The chemical problem at this site on a tetratricopeptide repeat protein from Psychrobacter is that greasy and charged groups sit close together. A nanobody has to cover the exposed hydrophobic side chains while leaving their polar neighbours with either water or a suitable partner.

Target sequence: MTVSAIAIQEFEEDDFIECTQQTLEDIRDFNVYEAAAEKGDPSAQSEVAVMYFIGQGVIKDIPTGIKWLEKSANQGDATAQHHLSLMYNRGYGVRQSKMEAKKWFGKACDNGSQSACDEYRKLNQK

Starting nanobody: QVQLVESGGGLVQPGGSLRLSCAASGSLDDFNVMGWYRQAPGEQRESVASMAFLEEDEYADSVKGRFTISRDNAKNTVALQMNSLKPEDTAVYYCHAAVLQRGGSEHYWGQGTQVTVSS

A model of the two together, with the target as the first chain:
Amino acid sequence: MTVSAIAIQEFEEDDFIECTQQTLEDIRDFNVYEAAAEKGDPSAQSEVAVMYFIGQGVIKDIPTGIKWLEKSANQGDATAQHHLSLMYNRGYGVRQSKMEAKKWFGKACDNGSQSACDEYRKLNQK
Amino acid sequence: QVQLVESGGGLVQPGGSLRLSCAASGSLDDFNVMGWYRQAPGEQRESVASMAFLEEDEYADSVKGRFTISRDNAKNTVALQMNSLKPEDTAVYYCHAAVLQRGGSEHYWGQGTQVTVSS
């Protein structure tokens, strides 16, 4: 789930009528992913982290989301590593660090994230 | 109530630089999109740069390589560094923040700051 996809839909505010059903589905989805994350599934841990960051199915909690994201990233999940690198690059929920961002972009690149490879290259040119 | 206040606009010669700053009354972490728009007289307001949660920064083609969006958490500000300024960059620049979610969105705008690039 990306914020850009949500932003593209912003001028289409017509879907309000299904909000309550979506909230229930979000809670169910969170519970499923949380159970898998507790069992150590790195993809589920990354998803749970994002749910905490945006308050989807759970009350927004940036510190908790970071804890889950770090668990996933330390297991080599490229999506989590890429997200963590963006958070360090901007200082979102963590103290900003270009050094940490570059490290995590590089790891995500090594683990298959082409967008992280592109970001790693950009940081080396500057 | 969210308030966004821009600063740093002014008059500059072609090739010069300016740094715009946008101060927010609430935490920057309350928004999942922050960015800069601009509007020249008689033109539509256009996106210049945006920083979306967990997405790469995006820029209008006309400013790529010259403008950089960044955030400063200690000052609770978002900045737009504008280098190699051209006369066509002349516009009122607006800070923008949004909370985007399914079925709706909340948008916040600053008052705007004038940037004029001329000899």

Residues are numbered sequentially along each chain, without an antibody numbering scheme. All structures and outcomes here are computed rather than measured, so real binding may differ.

At the start, the binder's CDR2 loop lies against target F53, I54, H83, M87, R90 and Y92. CDR1 reaches target K60 and Y92, framework residues meet target R90 and G91, and CDR3 forms a salt bridge to target D26. Each mutant is built on, and compared with, the best sequence so far, which I call the working design.

## Mutant 1: position 53

F to L at position 53 of the binder makes the modelled interaction stronger. This CDR2 phenylalanine lies against target F53, I54 and Y92. Leucine keeps only Y92, but its neighbour, binder L54, now reaches target F53. The smaller side chain may let the loop settle better against the hydrophobic patch. L53 joins the working design.

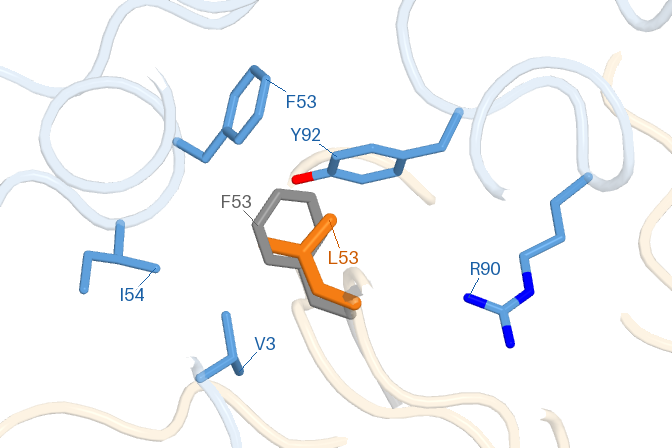
F to L at position 53 near target F53, I54 and Y92, with the old side chain gray, the new one orange and target residues blue. Throughout, dashed lines are the polar contacts of just the one model drawn; the discussion ignores those that don't recur across predictions.

## Mutant 2: position 99

V to W at position 99, in CDR3, gives a predicted loss. Valine has no lasting contact with the target, whereas tryptophan reaches target I54 and K60. Extra contact is not automatically useful, and the contacts alone don't explain this result. V99 stays.

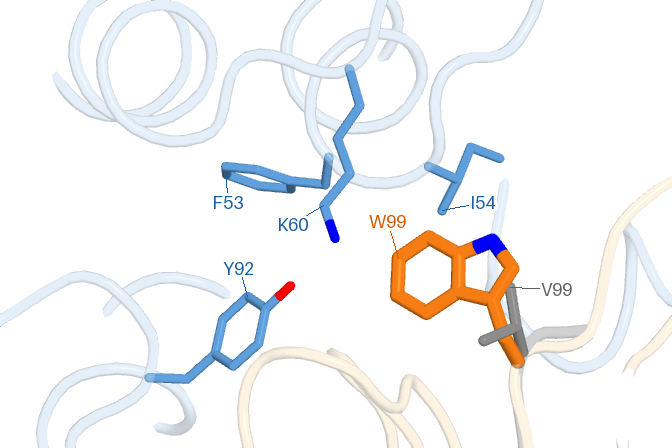
V to W at position 99, with target F53, I54, K60 and Y92.

## Mutant 3: positions 30 and 56

With D to Q at position 30 and E to S at position 56, the modelled interaction is essentially unchanged. Either residue at CDR1 position 30 only brushes target K60. In CDR2, serine replaces an unfavourable like-charge approach to target E119 with a hydrogen bond, but gives up glutamate's hydrogen bond to target H82. Those effects may cancel. Neither mutation is kept.

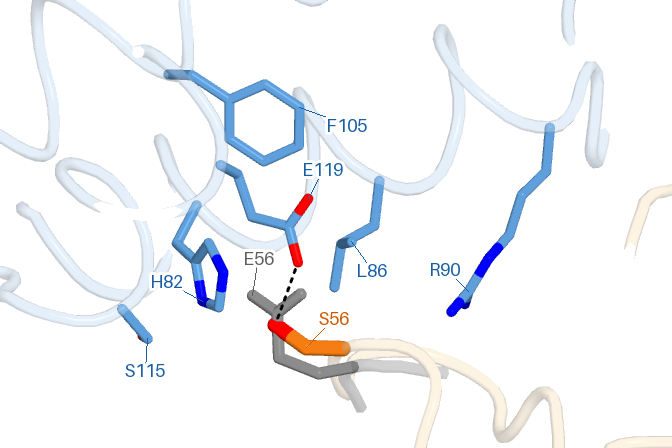
E to S at position 56, with target H82, S115 and E119.

## Mutant 4: positions 57 and 100

D to A at position 57 plus L to I at position 100 weakens the modelled interaction, and the nanobody can no longer be placed reliably. Alanine cannot make the salt bridge from binder D57 to target R90, while L100 in CDR3 has no persistent contact to lose. The missing charge is the likelier cause, though the pair doesn't prove it. Both are discarded.

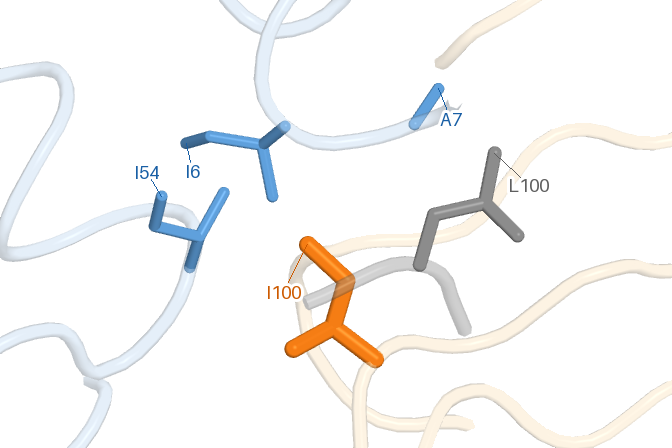
L to I at position 100, overlaid on the earlier design's pose, with target I6, A7 and I54.

## Mutant 5: positions 53 and 54

A large predicted loss follows L to R at position 53 and L to M at position 54. In the working design, these leucines cover target Y92, F53, H83 and M87; the mutant has no dependable pose. Arginine brings charge to a largely hydrophobic patch and methionine changes the shape presented to it, so either could be responsible. The leucines stay.

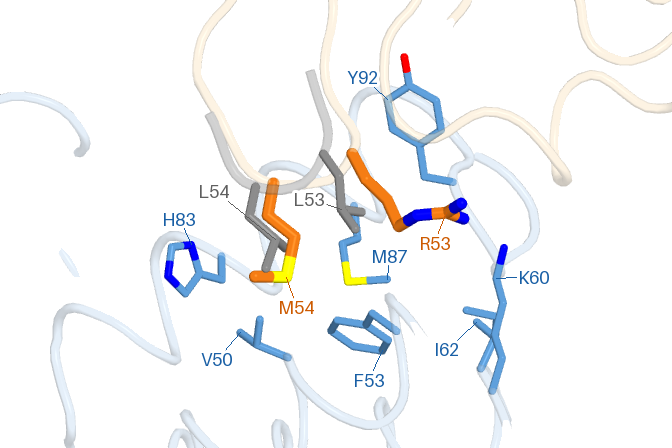
L to R at position 53 and L to M at position 54, with target F53, H83, M87 and Y92.

## Mutant 6: position 28

Changing L to F at position 28, in CDR1, makes the modelled interaction weaker. Leucine grazes target Y92, and phenylalanine holds no contact. The hydrogen bond from binder R71 to the backbone of target R90 also disappears. The ring may shift nearby structure, but the cause is unclear. L28 is retained.

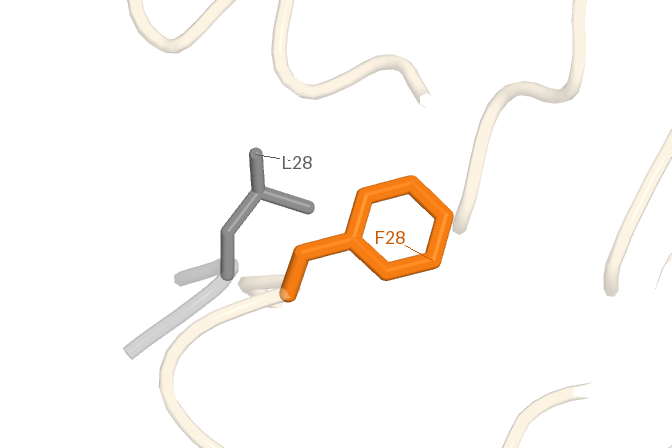
L to F at position 28, with no target residue near enough to draw.

## Mutant 7: positions 31 and 32

F to M at position 31 and N to M at position 32 produce a large predicted loss, with the binding position left uncertain. The original CDR1 residues only skim target Y92 and I54, respectively. Such light contacts hardly explain the drop, so a change in loop shape is one possibility. Neither is carried forward.

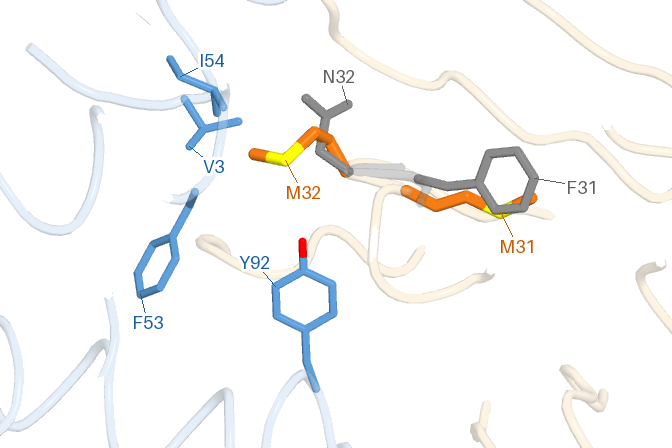
F to M at position 31 and N to M at position 32, overlaid on the earlier pose, with target I54 and Y92.

## Mutant 8: positions 55 and 102

The modelled interaction gets much weaker with E to F at position 55 and R to I at position 102. Binder E55 makes a backbone hydrogen bond with target R90, and binder R102 pairs with target D26. Isoleucine cannot form that salt bridge, and phenylalanine might disturb CDR2, but no trustworthy pose emerges to distinguish these effects. The charged residues stay.

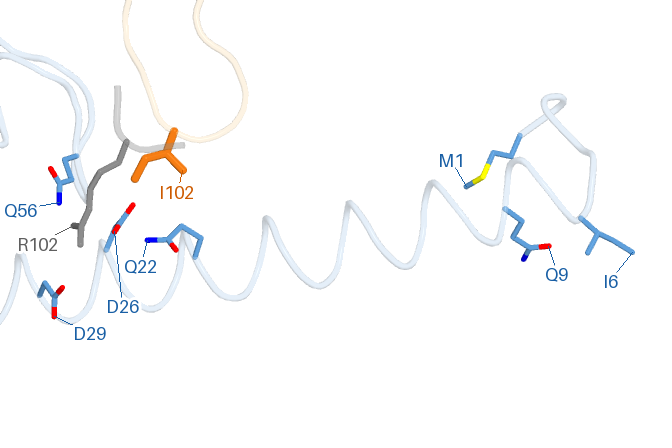
R to I at position 102, with target Q9, Q22 and D26.

## Mutant 9: position 103

G to Y at position 103 brings no clear predicted gain or loss. Glycine makes no regular contact, while tyrosine rests against target C19 and Q22. The added contact may just offset the cost of restricting a flexible point in CDR3. The working design keeps glycine.

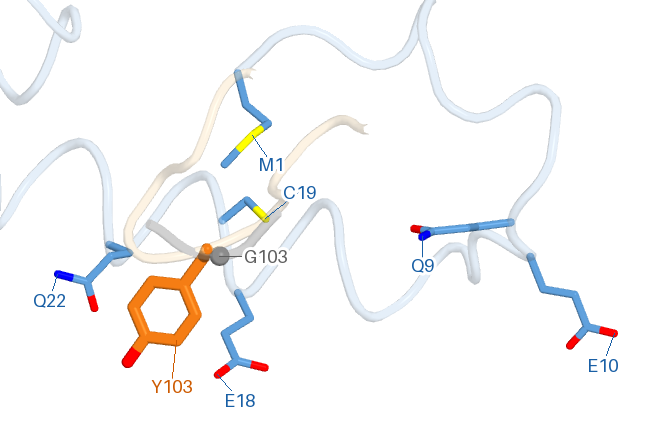
G to Y at position 103, with target C19 and Q22.

## Mutant 10: positions 29 and 30

Combining D to S at position 29 with D to Q at position 30 causes a large predicted loss and leaves no convincing pose. Binder D29 touches target Y92 and hydrogen bonds to the backbone of target G93, and its own backbone bonds to target K60. Q30 is tolerated in mutant 3, which points toward position 29, although removing both negative charges near K60 could also matter. Both aspartates remain.

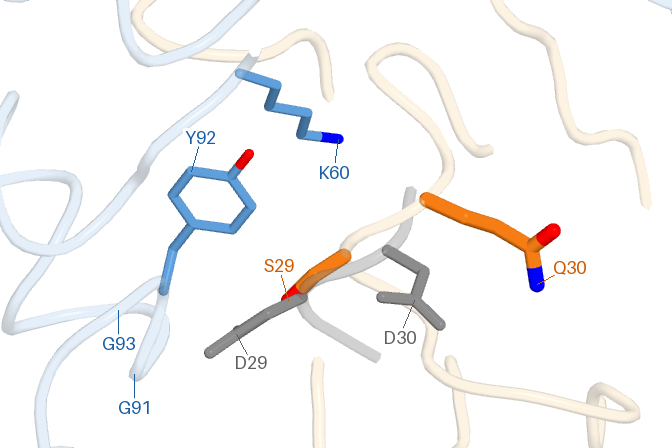
D to S at position 29 and D to Q at position 30, with target K60, Y92 and G93.

## Mutant 11: positions 101 and 104

Q to W at position 101 with G to F at position 104 yields a weaker modelled interaction and an unreliable placement. Neither original residue touches the target consistently, so lost contacts offer no explanation. Two bulky aromatics may distort CDR3. They are dropped.

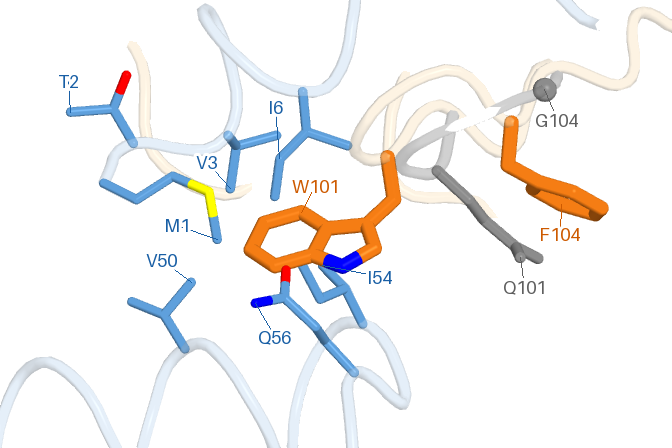
Q to W at position 101 and G to F at position 104, overlaid on the earlier pose, with target M1, V3, I6 and I54.

## Mutant 12: positions 28 and 51

L to M at position 28 and M to Q at position 51 leave the modelled interaction about level. Position 28 loses its faint contact with target Y92, while glutamine in CDR2 lies along target R90 as methionine does. Binder R71 loses both its hydrogen bond and its packing with R90, so that bond alone probably doesn't explain mutant 6. The working design is unchanged.

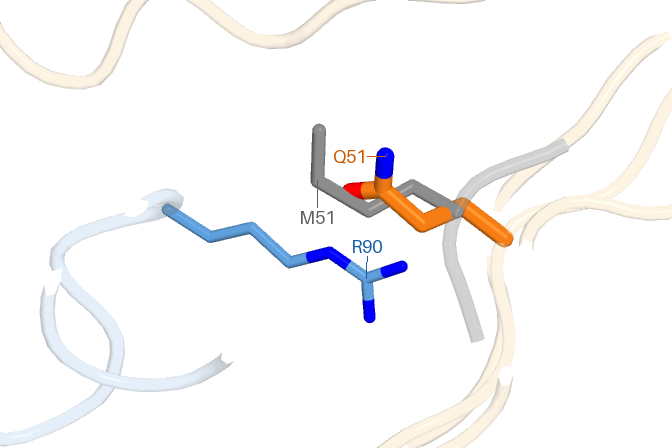
M to Q at position 51, with target R90.

## Mutant 13: position 54

L to Y at position 54 makes the modelled interaction far weaker. Leucine nestles among target F53, H83 and M87, whereas with tyrosine no credible pose is found. This single mutation suggests a pocket that is particular about shape and poorly suited to a long, rigid ring with a polar tip. L54 stays.

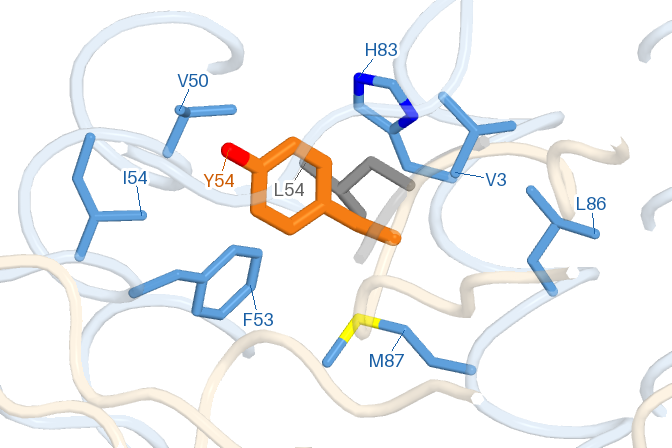
L to Y at position 54, with target V50, F53, H83 and M87.

## Mutant 14: positions 56 and 58

E to D at position 56 together with E to K at position 58 gives a predicted gain. The shorter aspartate keeps the hydrogen bond to target H82 and adds one to target S115. It stops packing against H82 and target E119, though the like charges remain close. Position 58 has no stable contact either way, but lysine might help by making CDR2 less acidic. The credit can't be divided, and both enter the working design.

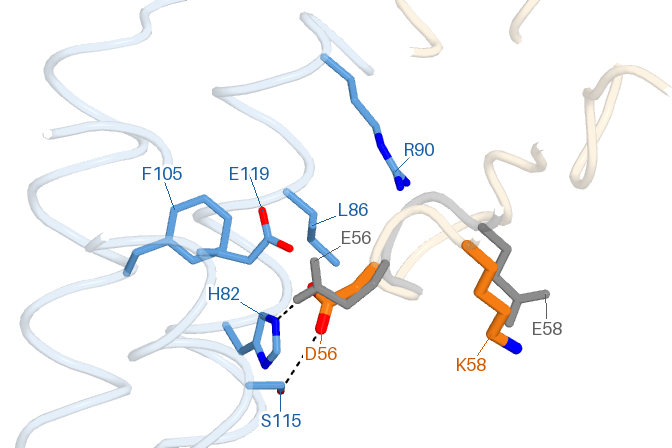
E to D at position 56 and E to K at position 58, with target H82, S115 and E119.

## Mutant 15: positions 54 and 57

For L to W at position 54 and D to Q at position 57, the predicted loss is large and the pose unresolved. Tryptophan is probably a poor fit where leucine now meets target V50, F53, H83 and M87. Neutral glutamine also cannot keep the salt bridge to target R90. Either could account for the result, and neither is kept.

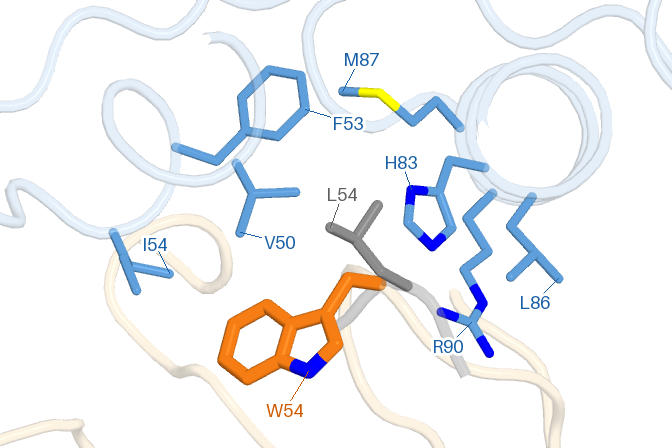
L to W at position 54, overlaid on the earlier pose, with target V50, F53, H83 and M87.

## Mutant 16: position 52

The modelled interaction weakens with A to Y at position 52, in CDR2. The backbone hydrogen bond to target R90 survives, and binder L54 even gains one to target H83, so the contacts don't account for the loss. The ring finds no partner on the target and may simply crowd the loop. Tyrosine is not adopted.

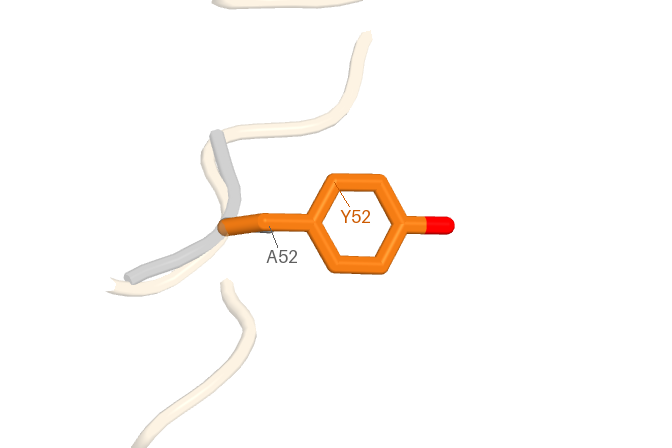
A to Y at position 52, with no target residue within drawing range.

## Mutant 17: positions 31 and 52

F to N at position 31 and A to V at position 52 strengthen the modelled interaction. Asparagine brushes target Y92, where phenylalanine by now has no lasting contact. Valine preserves the backbone hydrogen bond to target R90 and adds hydrophobic contact with target V3. That is a plausible source of the gain, though neither mutation is tested alone. Both join the working design.

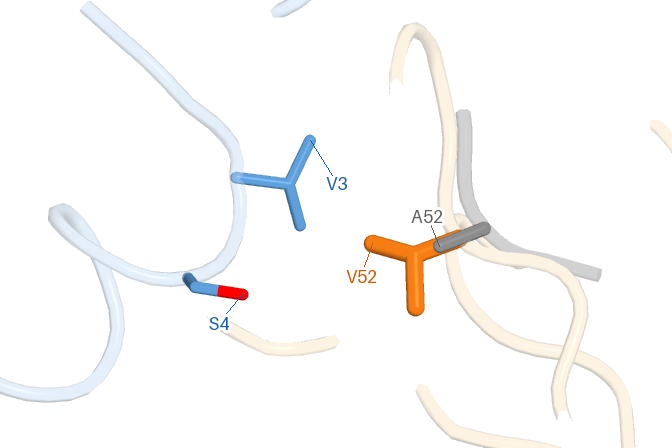
A to V at position 52, with target V3 and S4.

## Mutant 18: positions 54 and 101

L to I at position 54 with Q to E at position 101 results in a large predicted loss. Isoleucine keeps most of leucine's contacts, trading target V50 for Y92, and binder L53 gains a backbone hydrogen bond to target R90. Position 101 stops grazing target I6 and E10. Elsewhere, binder N73 loses its hydrogen bond to target G91, and binder R102 lets go of target Q22 and D26. Different branching at 54 or repulsion between the new glutamate and target E10 could be shifting the contacts. Neither mutation is kept.

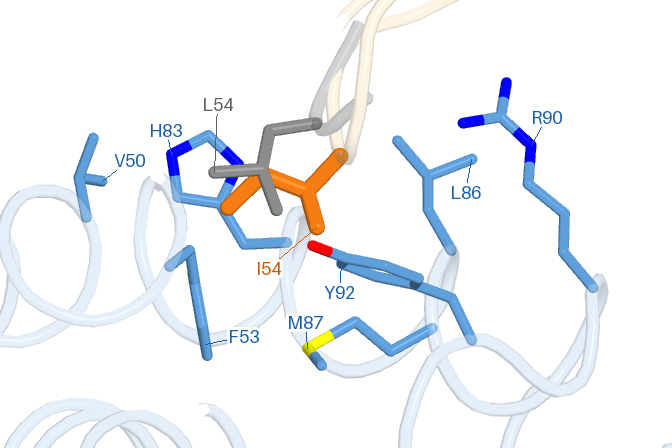
L to I at position 54, with target V50, F53, H83, M87 and Y92.

## What this target wants

The best design overall is mutant 17, carrying N31, V52, L53, D56 and K58. It shows a large predicted gain over the start, with moderate confidence in the modelled interface.

Final nanobody: QVQLVESGGGLVQPGGSLRLSCAASGSLDDNNVMGWYRQAPGEQRESVASMVLLEDDKYADSVKGRFTISRDNAKNTVALQMNSLKPEDTAVYYCHAAVLQRGGSEHYWGQGTQVTVSS

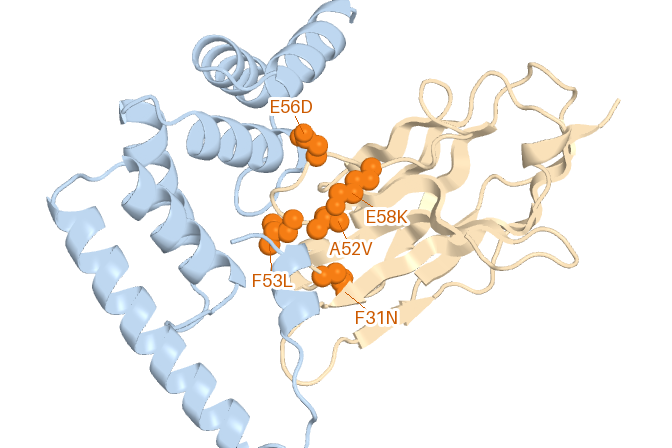
The whole final complex, with the target pale blue, the binder pale orange and the side chains that differ from the start as orange spheres.

The predictions favor a compact aliphatic stretch in CDR2: valine at 52 against target V3, leucine at 53 against target V3 and Y92, and leucine at 54 among target V50, F53, H83 and M87. Every mutant replacing L54 shows a large predicted loss, although only tyrosine is tested alone.

Around that core, they favor well-placed polar groups. Target R90 is the hub, forming a salt bridge with binder D57 and hydrogen bonds with the backbone at binder positions 52 and 55. The short acid at binder position 56 reaches target H82 and S115, and binder E55 bonds to target S4. Farther out, binder D29 holds target Y92 and G93, framework R71 and N73 meet target R90, G91 and Q96, and binder R102 supplies a positive charge for target D26. Support for these individual side chains comes from contacts and paired mutations, so it is less direct.

The predictions argue against aromatics at binder positions 52 to 54, against removing the charges at 29, 57 or 102, and against adding bulk just to gain contact. None of the aromatic residues introduced into CDR1 or CDR3 comes with a predicted gain.